Minibinder design against a Halieaceae carboxymuconolactone decarboxylase family protein

A helical methionine sits in the middle of the binding site on this target, a carboxymuconolactone decarboxylase family protein from Halieaceae, with nonpolar and charged side chains around it. The starting binder is a 67-residue miniprotein that lays its first two helices across this surface. All structures here are computed, and the effects on binding are judged by a model rather than measured.

Target sequence: MNWINGGTDRATTLASVPELAGTFKALYESFWTQPHIPGMTLELCRLRLAQLHNSDLEWARKDCEIGAGKREQLAGWSSCDGFTHAERACIEFTEIYAMDAQAITDDIAAAVKGHYGDAGLVALVEALGIFDGMTRLSLLWQLSAPDVAKNGGQGE

Starting binder: SLDHMFILILARRQALDDSPEAGSRRIKRRKRRLDRFGRRYGRNQREKAEERGEDTSDLDEFLRELE

Here is the predicted structure of the unmutated complex.
């Protein structure tokens, strides 16, 4: 069911409030251009949130390139060797964030900070808030995947 | 089998149960929220396991404990 008239994708739906859509777009894009934490690492965390929420739409989106095979290994990240120590620290942080943000311990935060400093930790936490919220909105509005997926083409 | 998220949920659940304030309204409320998350995640993972034809007995046990 689509609650919002005229839109079936995230961007079209958000455009119903153009003032907020413009500000959100600028903020969202800034996560991928900031120098404090790699976009690849943020994308892994975004994809993990999509898995934790069971969002096929957000899972299919691609906001940044990740390494070959990492998408397939992500659910099993803790038991494979396909992720760096920095990536593993951020994915674990992301899982605890999604489960219960107040359960994040000093040690979990220090592991992220040890790789990316205070600024990288702040960037991660801000990004997680946005990614988690967008994943929940995609589920709430029952948004569909882009039309391209139907032709067996690019519809990850 | 159960992924790392399940390990985190069970560990956090135990930490809340072991809290000196385990009987307080605050801790009880946090445990209810945690169990809601755990049930939702566990049910989603069980559905995926069924779709793949995988054994669900560990997932069934997890969900029963949270019921």
């Amino acid at each position: 069911m689509n609650w919002i008239n005229g839109g079936t994708d995230r961007a079209t739906t958000l455009a119903s409030v153009p003032e907020l859509a413009g500000t959100f777009k600028a903020l969202y894009e800034s996560f991928w251009t900031q120098p404090h934490i790699p976009g690849m690492t943020l994308e892994l965390c975004r994809l993990r949130l999509a898995q934790l929420h069971n969002s096929d739409l957000e899972w299919a989106r691609k906001d940044c390139e990740i390494g070959a095979g990492k998408r397939e290994q992500l659910a099993g990240w803790s038991s494979c060797d396909g992720f760096t120590h920095a990536e593993r620290a951020c994915i674990e942080f992301t899982e605890i964030y999604a489960m219960d943000a107040q359960a994040i311990t000093d040690d979990i935060a220090a592991a992220v900070k040890g790789h990316y400093g205070d600024a990288g930790l702040v960037a991660l936490v801000e990004a997680l808030g946005i990614f988690d919220g967008m994943t929940r909105l995609s589920l709430l509005w029952q948004l569909s995947a882009p039309d391209v997926a139907k032709n067996g083409g690019q519809g990850e | 089998s159960l992924d790392h998220m399940f390990i985190l949920i069970l560990a956090r659940r135990q930490a809340l149960d072991d809290s000196p304030e385990a009987g307080s309204r605050r801790i009880k409320r946090r445990k209810r929220r945690l169990d809601r998350f755990g049930r939702r995640y566990g049910r989603n993972q069980r559905e995926k396991a069924e779709e793949r034809g995988e054994d669900t007995s560990d997932l069934d046990e997890f969900l029963r404990e949270l019921e």

The central methionine is target Met99. Each design applies its swaps to the parent sequence, meaning the best binder so far, and is compared with it.

Design 1. R30T+L34F changes binder helix 2, where Arg30 makes a salt bridge to target Asp100 and a hydrogen bond to Gln102, and Leu34 rests on Met99. Predicted affinity falls sharply. Thr30 has no lasting contact, although binder Arg33 now pairs with Asp100. Phe34 touches target Met99 and Ala103, while binder Arg12 loses its packing against both. Either the shortened polar side chain or crowding by the ring could be responsible.

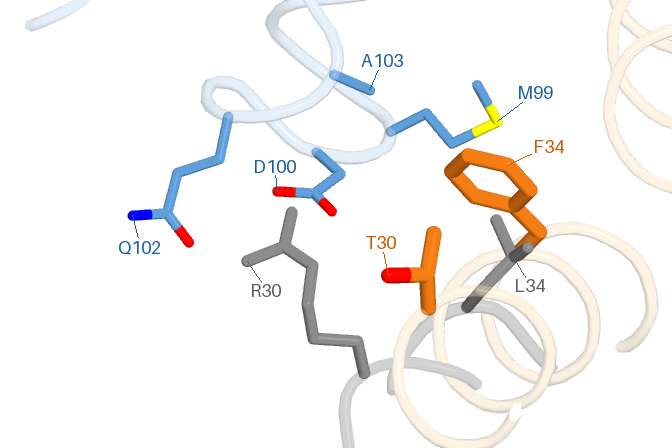
R30T+L34F near target Met99, Asp100, Gln102 and Ala103, with old side chains in gray, new ones in orange and target residues in blue. The close-ups each come from a single predicted structure, whose polar contacts are dashed; a bond that most other predictions lack is treated as absent in the text.

Design 2. R12L replaces a helix 1 arginine that lies against target Met99 and Ala103 and forms a salt bridge with Asp100. The design underperforms badly in silico, and the model cannot place it reliably. Leucine offers the Asp100 carboxylate no polar partner, which may explain the loss.

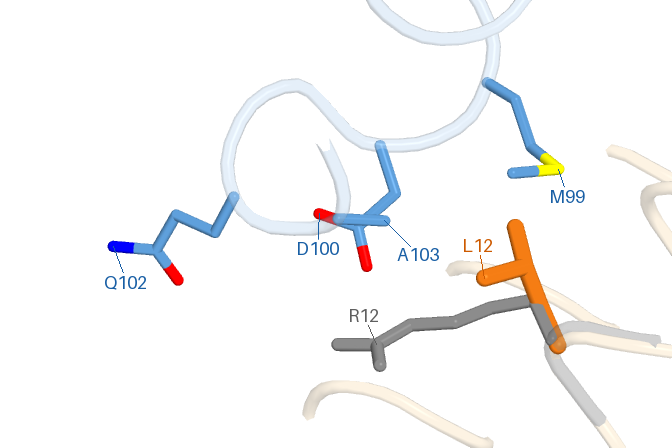
R12L overlaid on the parent pose, beside target Met99, Asp100, Gln102 and Ala103.

Design 3. M5Q+L8V alters two nonpolar residues of binder helix 1. Met5 touches target Leu52 and Glu95, and Leu8 touches Glu95, Ile96 and Met99. Predicted affinity falls a long way, and no dependable pose emerges. A polar amide at one position and a shorter side chain at the other probably weaken the hydrophobic center, though their effects cannot be separated.

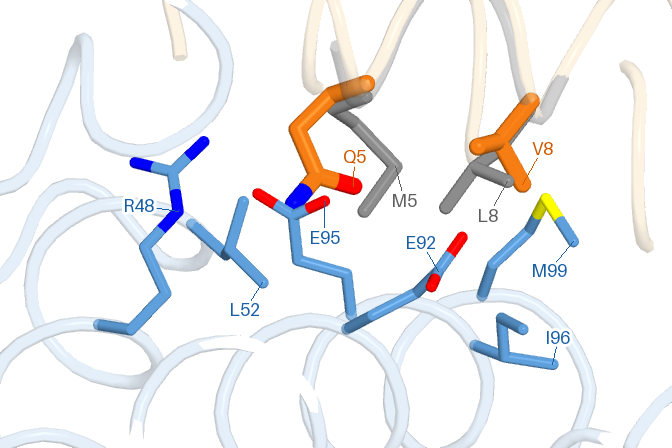
M5Q+L8V overlaid on the parent pose, with target Arg48, Leu52, Glu92, Glu95, Ile96 and Met99.

Design 4. D3Y+F37L swaps binder Asp3, the loop residue paired with target Arg48, and Phe37, which lies on Ala98 and Met99 from helix 2. This design underperforms by a wide margin in silico. The binder adopts a different pose, with Leu37 against target Ile108 and Tyr3 making no stable contact. The salt bridge, the ring or both may have held the original orientation.

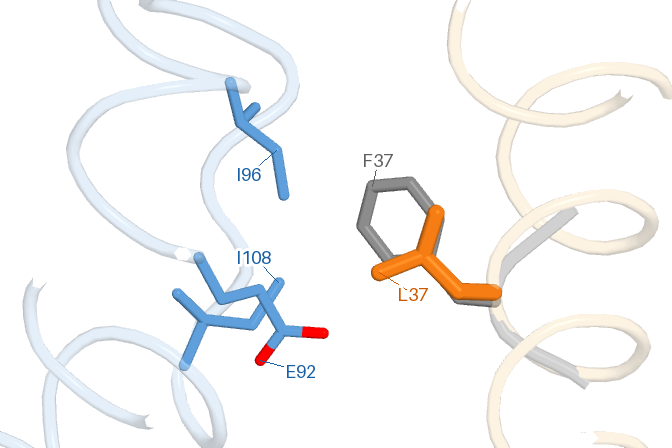
F37L with the old binder overlaid on the new pose, near target Glu92, Ile96 and Ile108.

Design 5. D3Q+R12Q puts neutral amides in place of binder Asp3 and Arg12, the salt-bridge partners of target Arg48 and Asp100. The result is a steep fall in predicted affinity. The pose is too uncertain to read contacts from, and this design alone cannot show which swap does the damage.

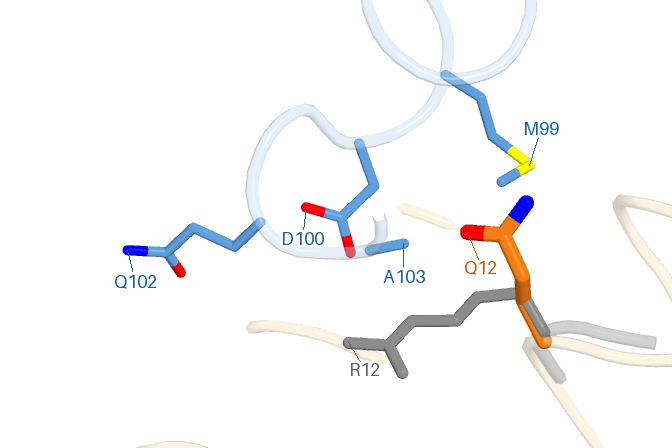
R12Q overlaid on the parent pose, beside target Met99, Asp100, Gln102 and Ala103.

Design 6. R40Y+N44Q acts on binder helix 2, where Arg40 sits close to the like-charged target Arg136 and Asn44 touches Asn54. In silico it underperforms the parent sequence severely, with no trustworthy placement. Removing a repulsion might be expected to help, and the contacts do not explain the loss.

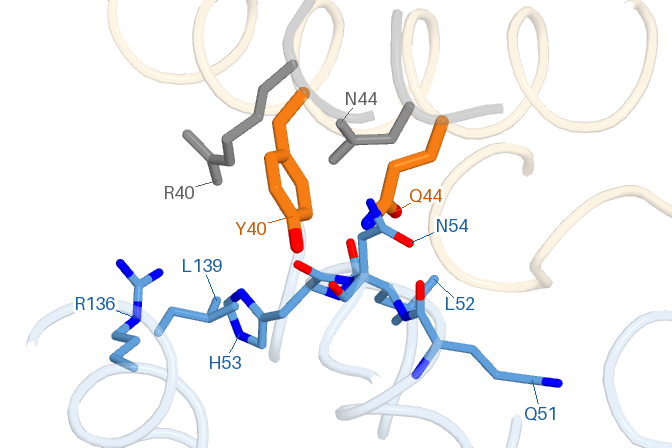
R40Y+N44Q overlaid on the parent pose, with target Gln51, Leu52, His53, Asn54, Arg136 and Leu139.

Design 7. D3E adds one methylene to the binder acid that pairs with target Arg48. Predicted affinity falls heavily, and the model settles on no clear pose. The charge is unchanged, so the position seems to depend on aspartate's particular length or the loop shape it supports.

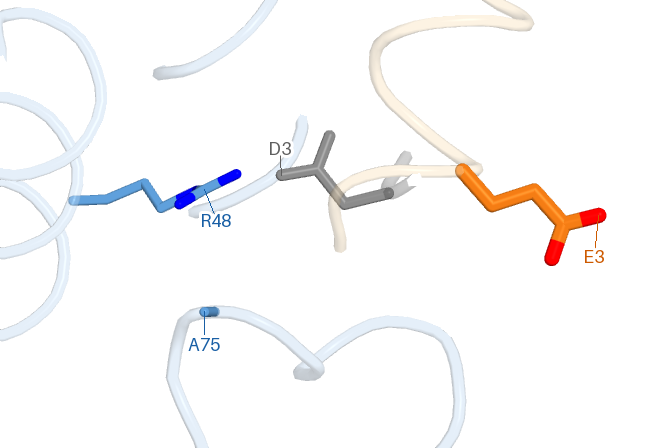
D3E overlaid on the parent pose, next to target Arg48 and Ala75.

Design 8. D3L+F37L puts leucine at both binder Asp3, the partner of target Arg48, and Phe37, which covers Ala98 and Met99. The pair underperforms greatly in silico and leaves the pose unresolved. Since changing Asp3 alone can cause such a loss, this says little about Leu37.

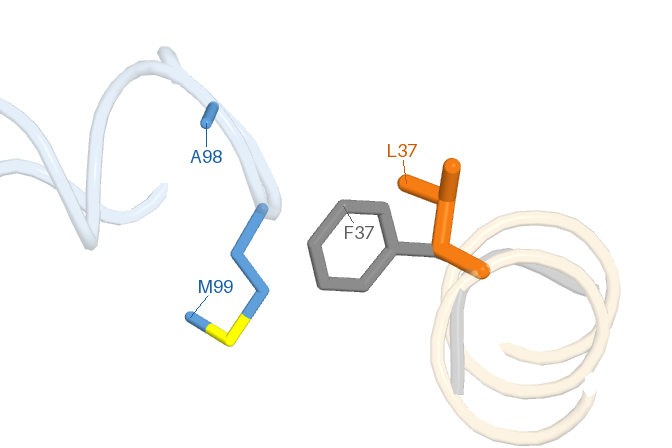
F37L overlaid on the parent pose, against target Ala98 and Met99.

Design 9. M5F+L34V enlarges binder Met5, which touches target Leu52 and Glu95, and shortens Leu34, which touches Met99. Predicted affinity rises, and this design becomes the parent sequence. Phe5 keeps the old contacts and adds Met99, while Val34 touches Met99 and Asp100. Binder Phe37 trades Met99 for target Leu52 and His53. The nonpolar center may fit together better, but the credit cannot be assigned from this pair alone.

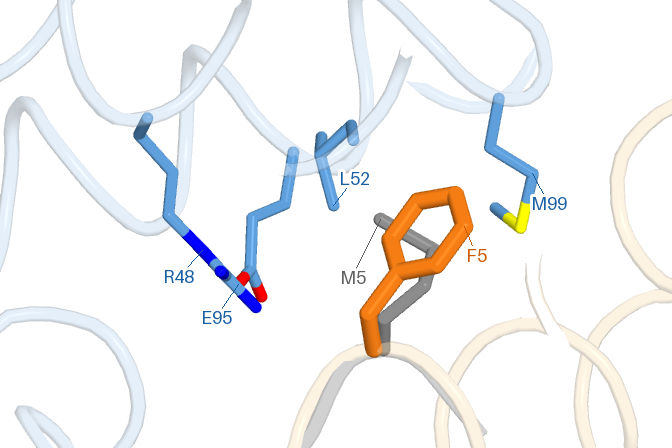
M5F among target Arg48, Leu52, Glu95 and Met99.

Design 10. R12L+N44D changes binder Arg12, which lies along target Met99, Asp100 and Ala103 and forms a salt bridge with Asp100, and Asn44, which touches Asn54. The design underperforms in silico. Leu12 keeps the packing without the salt bridge, Asp44 still meets Asn54, and binder Arg40 gains a hydrogen bond to target His53. As in design 2, leucine seems a poor neighbor for Asp100, though Asp44 may contribute.

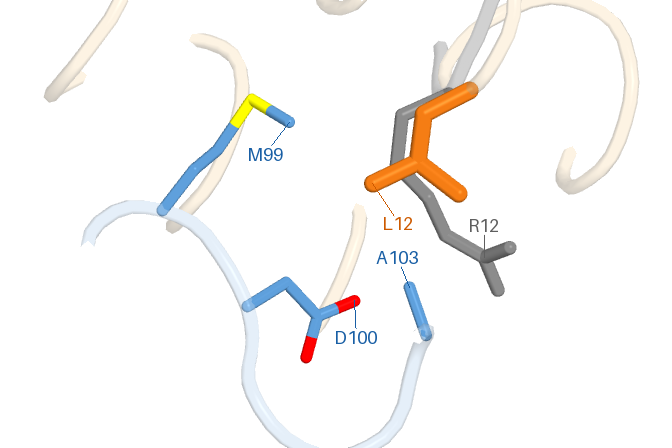
R12L beside target Met99, Asp100 and Ala103.

Design 11. H4R replaces the helix 1 histidine that nestles against target Trp77, Ser78 and Glu92 and hydrogen-bonds to Glu95. Predicted affinity falls. Arg4 keeps Trp77 and forms salt bridges with both glutamates, but it leaves Ser78. Binder Asp3 also loses target Arg48, and binder Leu8 loses Ile96. The longer side chain apparently gains its charge pairs at the expense of its neighbors' fit.

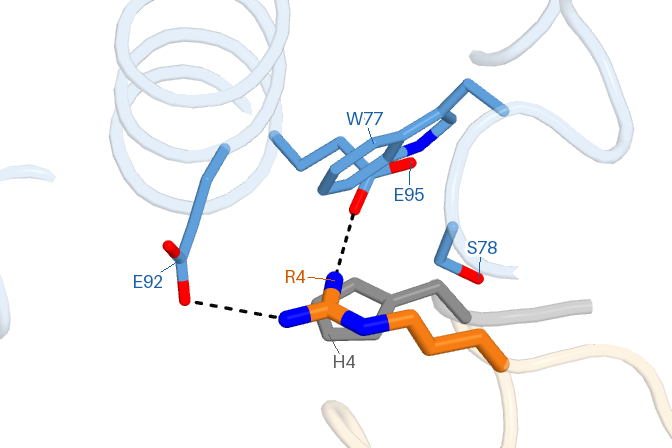
H4R with target Trp77, Ser78, Glu92 and Glu95.

Design 12. L8W introduces an indole where binder Leu8 sits against target Glu95, Ile96 and Met99. A large fall in predicted affinity follows. Trp8 retains Ile96 and Met99 but not Glu95, and binder His4 comes away from target Glu92. The ring is probably too bulky to let helix 1 seat as before.

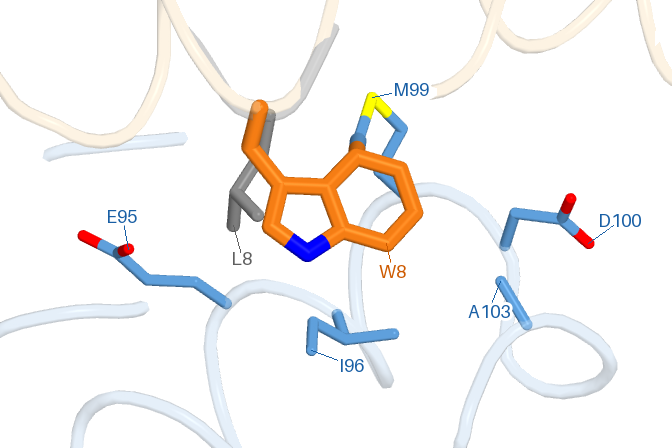
L8W near target Glu95, Ile96, Met99, Asp100 and Ala103.

Design 13. F5M restores methionine at binder position 5, where phenylalanine touches target Leu52, Glu95 and Met99. Predicted affinity is essentially unchanged, and the parent sequence keeps Phe5. Met5 reaches the same residues, while binder Phe37 returns to Met99 from Leu52 and His53. This design differs from the start only by L34V, so that swap probably supplies most of the gain in design 9.

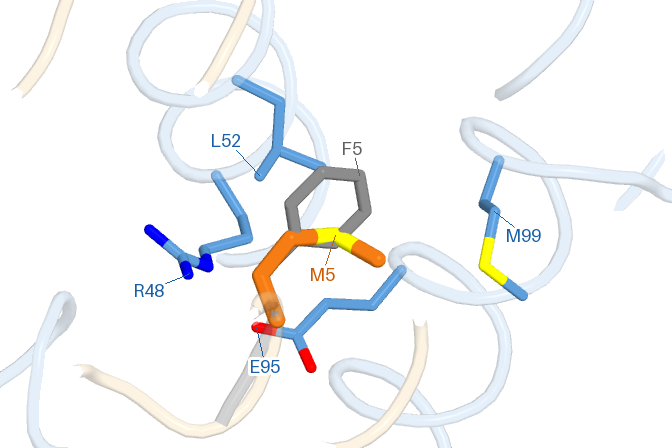
F5M among target Arg48, Leu52, Glu95 and Met99.

Design 14. L16M+Y41L changes binder Leu16, which only grazes target Asp100 from helix 1, and Tyr41, which rests on Leu52 from helix 2. It underperforms markedly in silico. Met16 makes no persistent contact, and Leu41 still touches Leu52. Binder His4 loses target Glu92, Val34 loses Asp100, and Asp3 ends up near the like-charged Glu95. Losing the tyrosine ring may let the binder shift, but neither swap is tested alone.

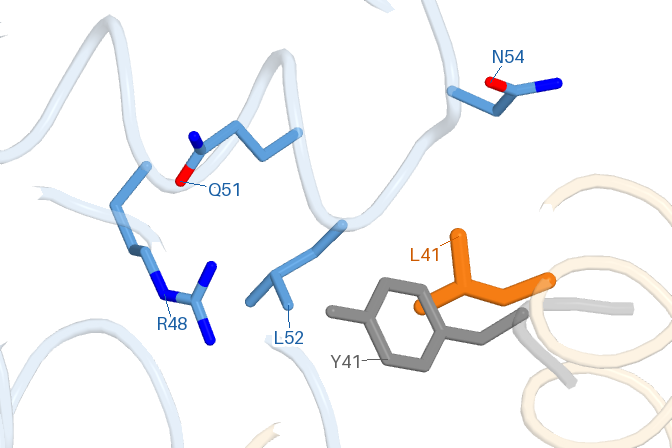
Y41L with target Arg48, Gln51, Leu52 and Asn54.

Design 15. R12Q, on its own, replaces the binder arginine that runs along target Met99, Asp100 and Ala103 and pairs with the Asp100 charge. The design outperforms the parent sequence in silico and takes its place. Gln12 stays on Met99 and hydrogen-bonds to Asp100, keeping a polar link that leucine cannot make. Binder Arg30 already supplies a salt bridge there, so a second arginine may be unnecessary. This also points to D3Q as the likelier problem in design 5, although the parent differed.

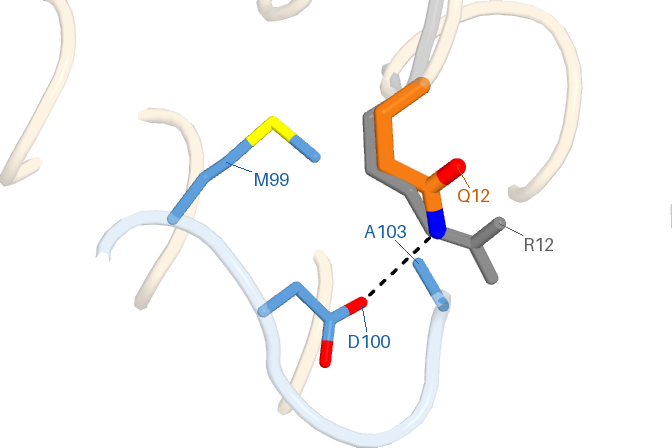
R12Q beside target Met99, Asp100 and Ala103.

Design 16. D3V puts a small, branched nonpolar residue in place of the binder aspartate paired with target Arg48. Predicted affinity falls far below that of the parent sequence. Val3 finds no steady partner, and binder His4 loses target Glu92. New hydrogen bonds, from binder Ser1 to target Ala75 through their backbones and from binder Arg40 to target His53, do not compensate. Aspartate's specific fit to Arg48 again appears to anchor this end.

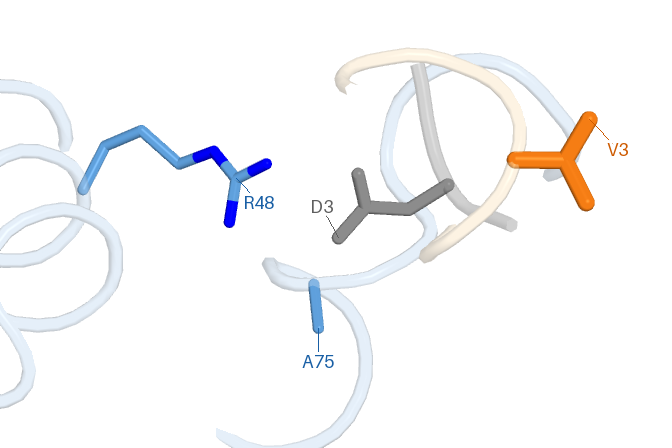
D3V next to target Arg48 and Ala75.

Design 17. F5I+E61D swaps binder Phe5, which touches target Leu52, Glu95 and Met99, and Glu61, a helix 3 residue with no regular target contact. In silico the design underperforms. Ile5 keeps Leu52 and Glu95 but misses Met99, binder Phe37 trades target His53 for Met99, and Asp61 stays out of contact. Isoleucine may lack the reach of phenylalanine or methionine, though an effect of Asp61 on the binder's helix cannot be excluded.

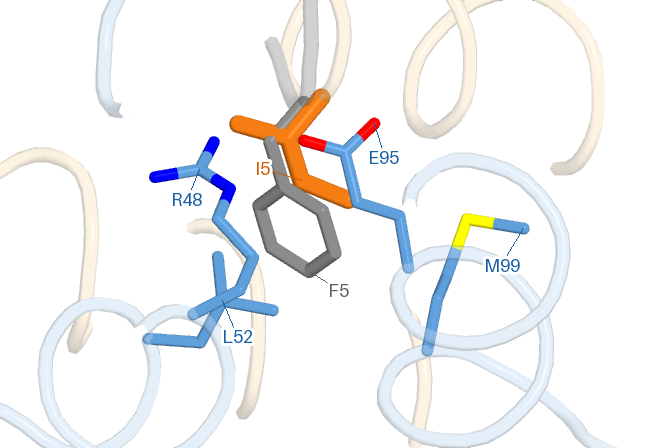
F5I among target Arg48, Leu52, Glu95 and Met99.

The best binder overall is design 15, which carries M5F+R12Q+L34V. Its predicted affinity is far above that of the start, and its interface is modelled with confidence.

Final binder: SLDHFFILILAQRQALDDSPEAGSRRIKRRKRRVDRFGRRYGRNQREKAEERGEDTSDLDEFLRELE

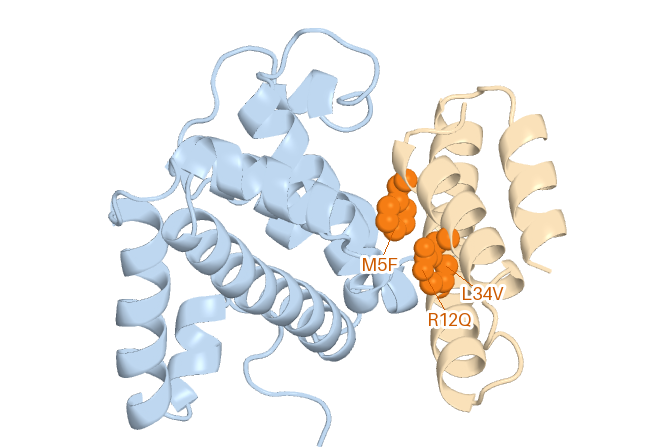
The final complex, with the target in pale blue, the binder in pale orange and side chains that differ from the start as orange spheres.

The predictions favor a closely fitted nonpolar center over target Leu52, Ile96, Ala98 and Met99. On the binder, that means phenylalanine or methionine at position 5, leucine at 8 and a compact valine at 34, alongside the untested Ile9. Phe37 and Tyr41 are worth keeping, though they are changed only in combination with other swaps.

Around that center, the predictions favor precise polar partners: binder Asp3 for target Arg48, His4 for the pocket of Trp77, Ser78, Glu92 and Glu95, and Gln12 for Asp100, probably supported by Arg30. They disfavor every tested replacement of Asp3, even glutamate, as well as arginine at position 4, tryptophan at 8 and leucine at 12. On this surface, side-chain size and hydrogen-bond fit appear to count for more than added bulk or extra salt bridges.